# Mutating a minibinder against an Asgard group HDIG domain-containing protein

The target was an HDIG domain-containing protein from the Asgard group.

Target sequence: MPSREEAIKLLQEVGLNQNIINHTVAVADKALEIAKNLKNNGVTVDINIVEIGALLHDIGRSKVHGWHHSIEGGNIIREYGFSEKIARIAETHILGGFSKKDCEILALPVNRYLPETIEEKIVCYADKLTKGTIYITVEERFGLWIDEYGNTPILKNARKRVKKIEKEIQKLLKFKKKT

Starting binder: SRFKLRAARAYSDLAIALMDQGRLKEASVVIQKAIDVMLEALHKGTMPPEMKEVKLALNKKMSENFDFS

Every structure and binding outcome here came from prediction, and none was measured.

## F68M

Once F68M was in the sequence, predicted affinity was lower. F68, in the binder's C-terminal loop, had nestled among the target's W67, L95, W145, Y149 and L155. The mutant could not be placed reliably, so its contacts were unknown, but flexible methionine may have suited that hydrophobic pocket less well. The starting design remained the reference, the best so far.

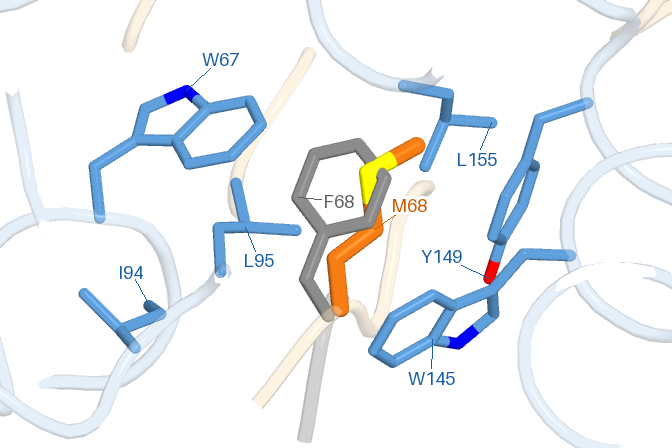
F68M near target W67, L95, W145 and Y149, with the old side chain gray, the new one orange and target residues blue. The close-ups each come from a single predicted structure, whose polar contacts are dashed; a bond that most other predictions lack is treated as absent in the text.

## M62W

For the M62W mutant, the modelled strength of binding grew. In the binder's third helix, methionine had touched only target W67, whereas tryptophan also reached I105 and L106, probably because its broad ring could span them. Binder S63 gained a hydrogen bond to the target's W67 backbone. This mutant became the reference.

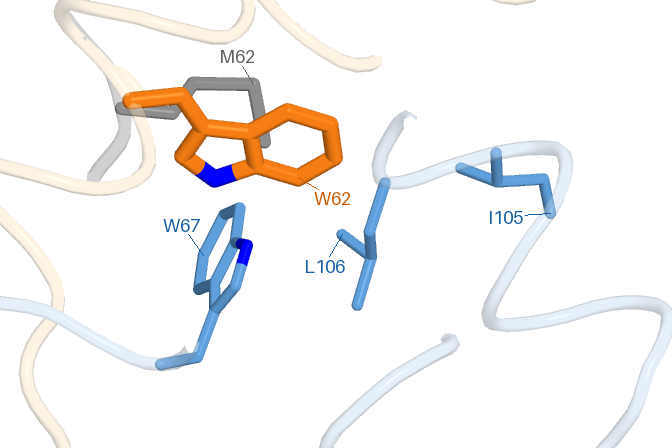
M62W beside target W67, I105 and L106.

## F68V

The computed binding call for F68V was essentially no change. Valine kept target W67, L95, W145 and Y149 but missed L155, suggesting that a compact, branched hydrophobe could serve this pocket. Binder S69 gained a hydrogen bond to target R61, while binder N59 lost one to the target's L106 backbone. The reference kept F68.

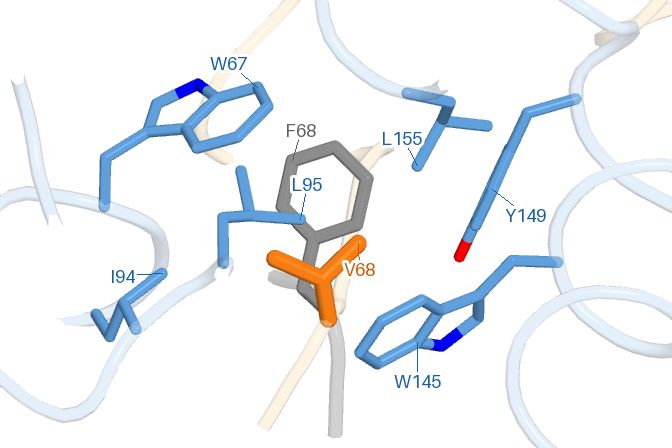
F68V among target W67, L95, W145, Y149 and L155.

## N59H

With N59H in place, expected affinity was about the same. This third-helix asparagine had hydrogen-bonded to the backbone of target I105 and L106. Histidine kept the I105 bond and rested against L106 and A107. Binder Q32 lost contact with target P153, and binder K55 lost its bond to the target's E104 backbone, at no evident cost. The mutation was not kept.

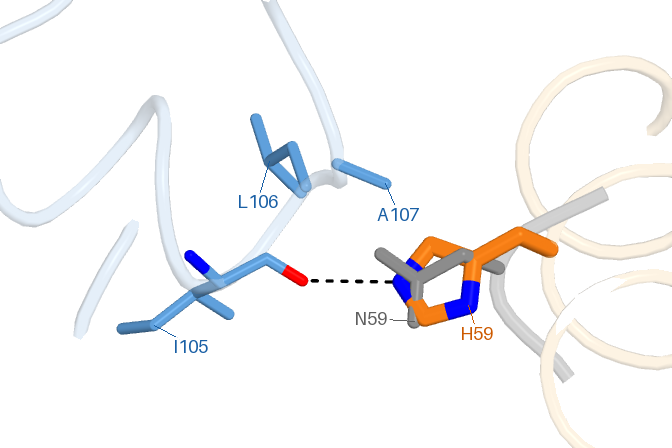
N59H beside target I105, L106 and A107.

## F66L

For the F66L mutant, predicted binding weakened. In the binder's terminal loop, phenylalanine had touched target W67 and Y149, while leucine reached only Y149. Binder N59 also lost its bond to the target's L106 backbone. An aromatic ring may have suited these aromatic neighbours better, and F66 stayed.

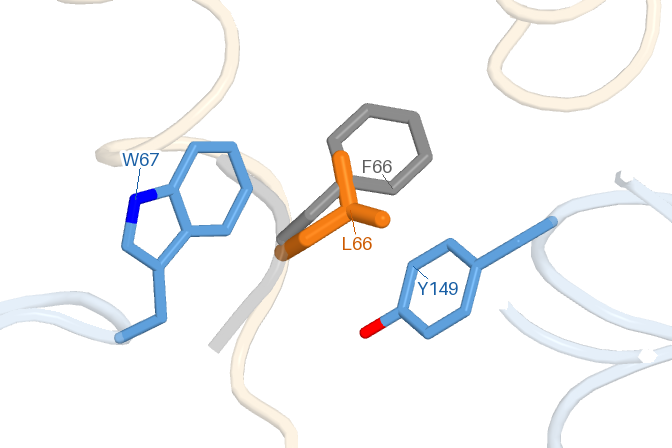
F66L with target W67 and Y149.

## I35L

The modelled binding call for I35L was a gain. Either side chain in this second-helix position only grazed target I105, so direct contact did not explain it. Elsewhere, binder L42 and H43 engaged target E104, the latter by hydrogen bond, and the backbone of binder D67 bonded to target W145. Binder N59 lost its bonds to the target backbone. The helices may have settled differently. M62W/I35L became the reference.

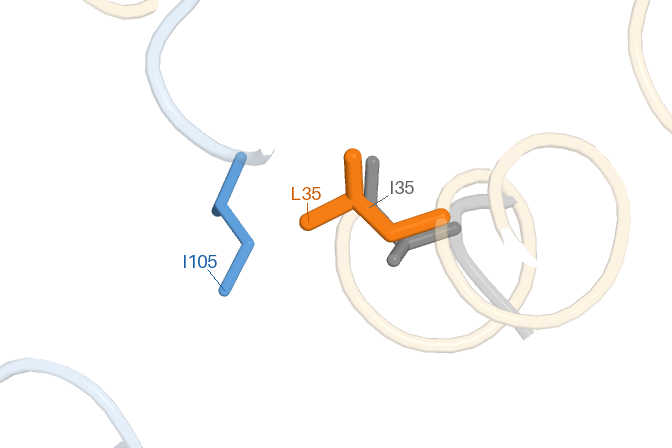
I35L near target I105.

## K25W

Once K25W was introduced, predicted affinity was far lower. K25, in the binder's second helix, had lain along target D147, Y149 and G150 and hydrogen-bonded to the D147 backbone. No dependable bound structure emerged for the mutant. Possibly a rigid indole could not fit where slender lysine had. The reference was unchanged.

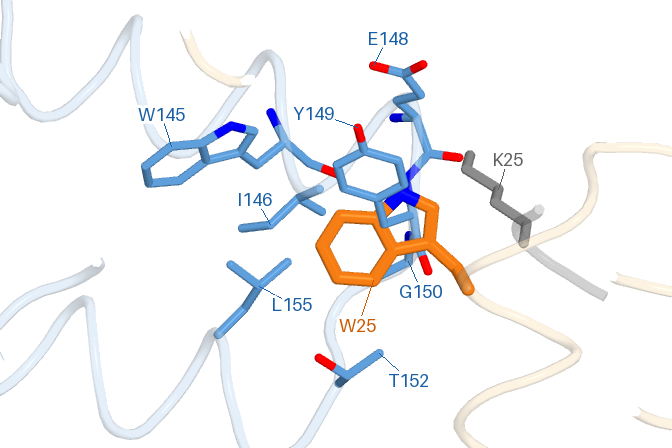
K25W laid onto the earlier design's pose, near target W145, E148, Y149 and G150.

## N59F

For the N59F mutant, computed binding strength shrank sharply. Asparagine had touched target L106 and A107, and phenylalanine added I105, while binder L24 reached target E148. However, binder L42, H43 and K55 all lost their interactions with target E104. The large nonpolar ring may have displaced that edge of the interface. N59 stayed.

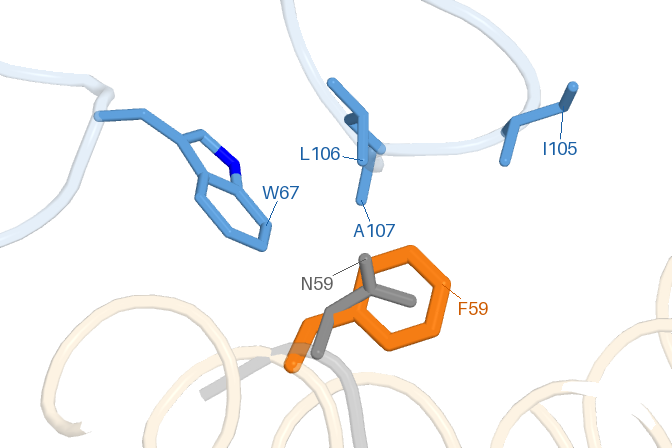
N59F with target W67, I105, L106 and A107.

## F66W

The predicted binding call for F66W was a loss. In this reference F66 touched only target Y149, and tryptophan added W67, T152 and L155. Binder L24, W62 and F68 gained contacts too, but the backbone bond from binder D67 to target W145 disappeared. The extra bulk may have distorted the loop, although the contacts alone did not settle this. The mutation was dropped.

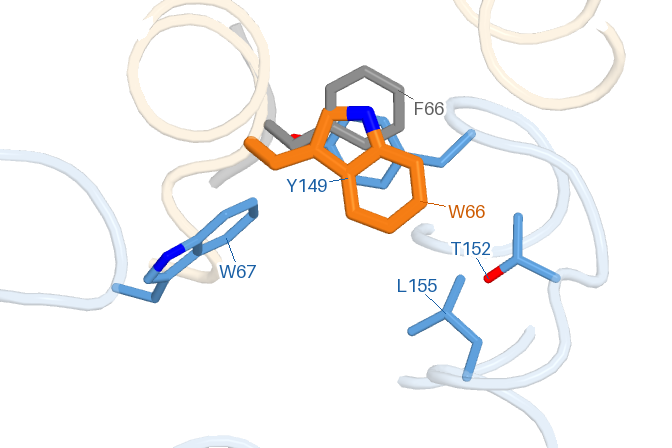
F66W among target W67, Y149, T152 and L155.

## S69Q

With S69Q in the sequence, expected affinity was lower. The binder's last residue had hydrogen-bonded to target R61. Glutamine merely leaned against R61 and bonded through its backbone to target R141. Binder N59 regained its bonds to the target backbone, but binder D67 lost its bond to target W145. Short serine perhaps fitted this polar network better, and it was retained.

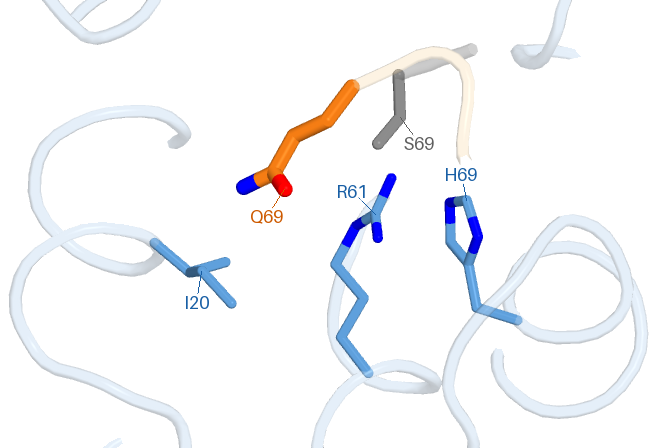
S69Q near target I20, R61 and H69.

## F68L

For the F68L mutant, modelled binding strength held roughly steady. Like valine, leucine kept target W67, L95, W145 and Y149 and gave up L155. Neither the aromatic ring nor the reach to L155 seemed essential. The reference again kept F68.

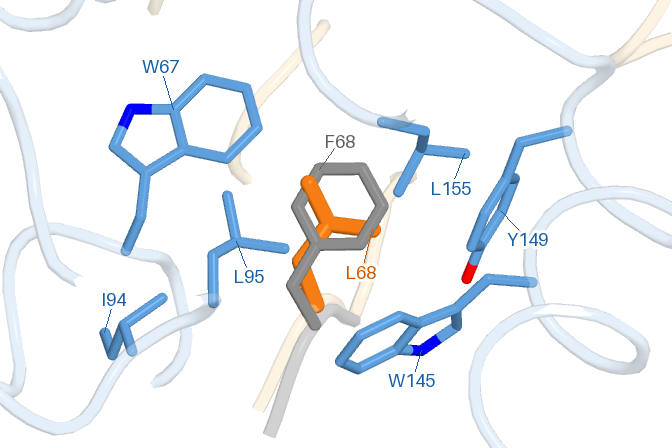
F68L among target W67, L95, W145, Y149 and L155.

## W62M

The computed binding call for the reversion W62M was a large loss. Methionine retained target W67 but let go of I105 and L106. Binder S63 lost its bond to the target's W67 backbone, and binder K25 and L42 lost contact with target Y149 and E104, respectively. This supported the idea of tryptophan as a bridge, and W62 stayed.

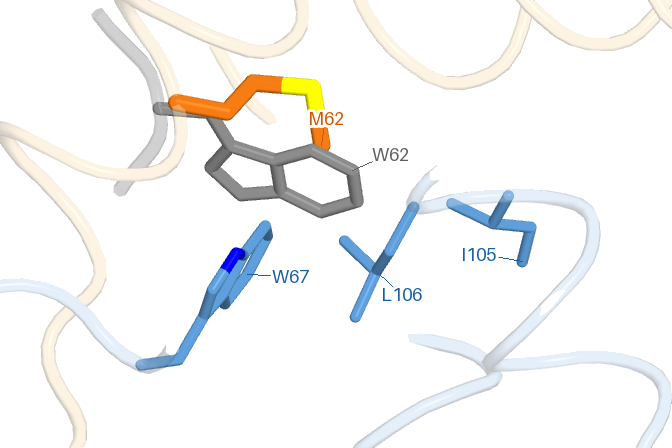
W62M beside target W67, I105 and L106.

## S63E

Once S63E was in the sequence, predicted affinity was higher. Serine, in the binder's third helix, had engaged only target W67. Glutamate lay along G66, W67 and H68, hydrogen-bonding to the backbone of W67 and H68 and to the H68 side chain. Its longer reach and carboxylate acceptors probably suited these donors. Binder N59 recovered its bonds to the target backbone, though binder L42 left target E104. M62W/I35L/S63E became the reference.

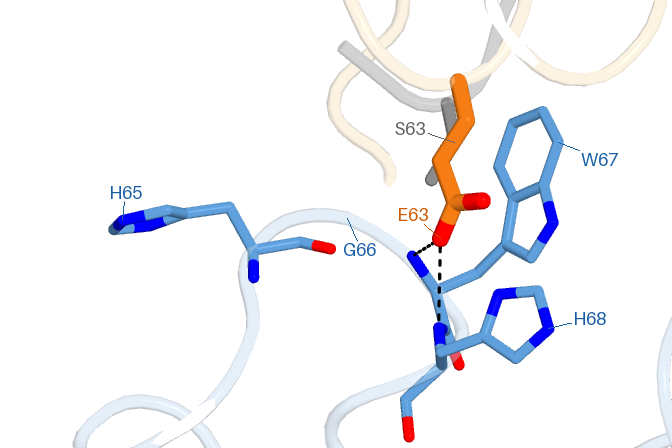
S63E alongside target H65, G66, W67 and H68.

## D67F

For the D67F mutant, the expected strength of binding shrank. The binder's loop aspartate had formed a salt bridge with target R61 and bonded through its backbone to W145 and Y149. Phenylalanine touched target H65 and made backbone bonds to R61 and Y149, while binder S69 lost its bond to R61. New contacts apparently could not repay the lost charge pairing. D67 was retained.

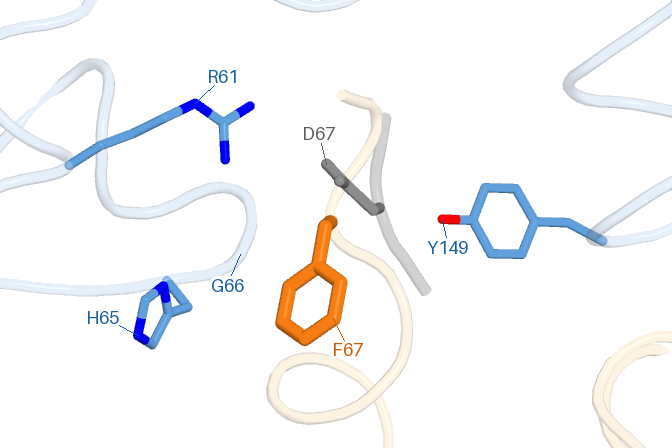
D67F with target R61, H65, G66 and Y149.

## F66L on M62W/I35L/S63E

The modelled binding call for F66L in this background was a loss. This time leucine touched both target W67 and Y149, where phenylalanine had touched only Y149, so a missing W67 contact could not explain both results. Among other shifts, binder K25 gained a salt bridge with target D147, and binder N59 again lost its bond to the target's L106 backbone, hinting at an indirect cost. F66 stayed.

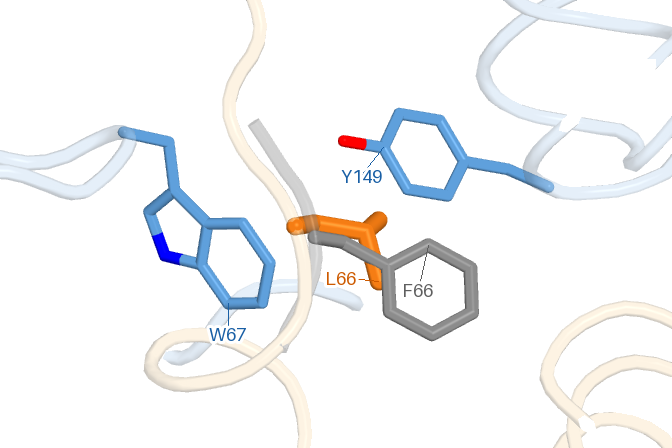
F66L beside target W67 and Y149.

## F68R

With F68R in place, predicted affinity was far lower. Arginine only brushed target Y149, abandoning the pocket that phenylalanine had occupied, probably because burying a charge there was costly. Binder F66 picked up target W67 and L95, but binder D67 and S69 lost their bonds to target W145 and R61, respectively. The mutation was dropped.

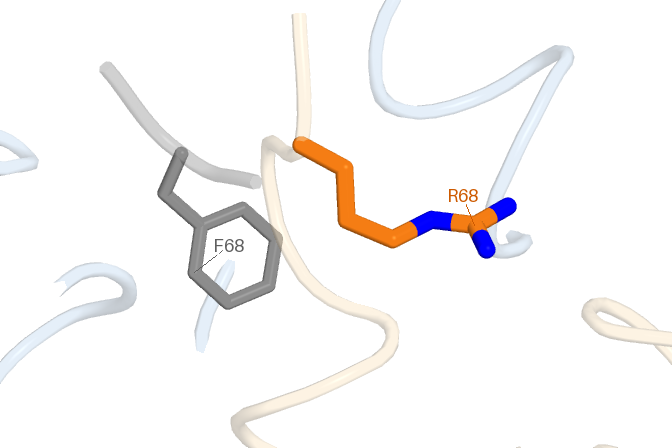
F68R, with the old binder laid onto the new pose.

## The final design and what the target wanted

The best design was I35L/M62W/S63E, predicted to bind far better than the start, with a confidently modelled interface.

Final binder: SRFKLRAARAYSDLAIALMDQGRLKEASVVIQKALDVMLEALHKGTMPPEMKEVKLALNKKWEENFDFS

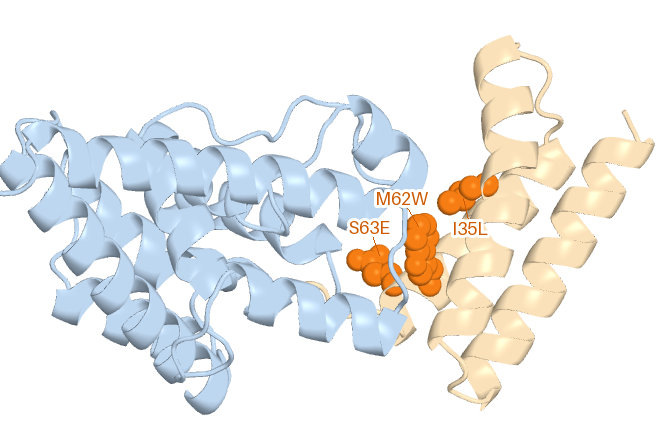
The whole final complex, with the target pale blue, the binder pale orange and the side chains changed by I35L/M62W/S63E as orange spheres.

The predictions favored hydrophobic anchors around target W67. Binder position 62 did best with tryptophan reaching across to target I105 and L106. Binder position 68 accepted phenylalanine, leucine or valine in the pocket lined by target L95, W145 and Y149, while position 66 preferred phenylalanine to leucine or tryptophan. Leucine was favored at binder position 35, probably indirectly.

Around those anchors, the predictions favored polar binder residues: K25 at the target's D147 backbone, E63 at target W67 and H68, and D67 and S69 at target R61. Binder position 59 took asparagine or histidine beside the target's I105 backbone. The changes to avoid in the binder were tryptophan at 25, phenylalanine at 59 or 67, methionine at 62 or 68, arginine at 68 and glutamine at 69, even where they added contacts.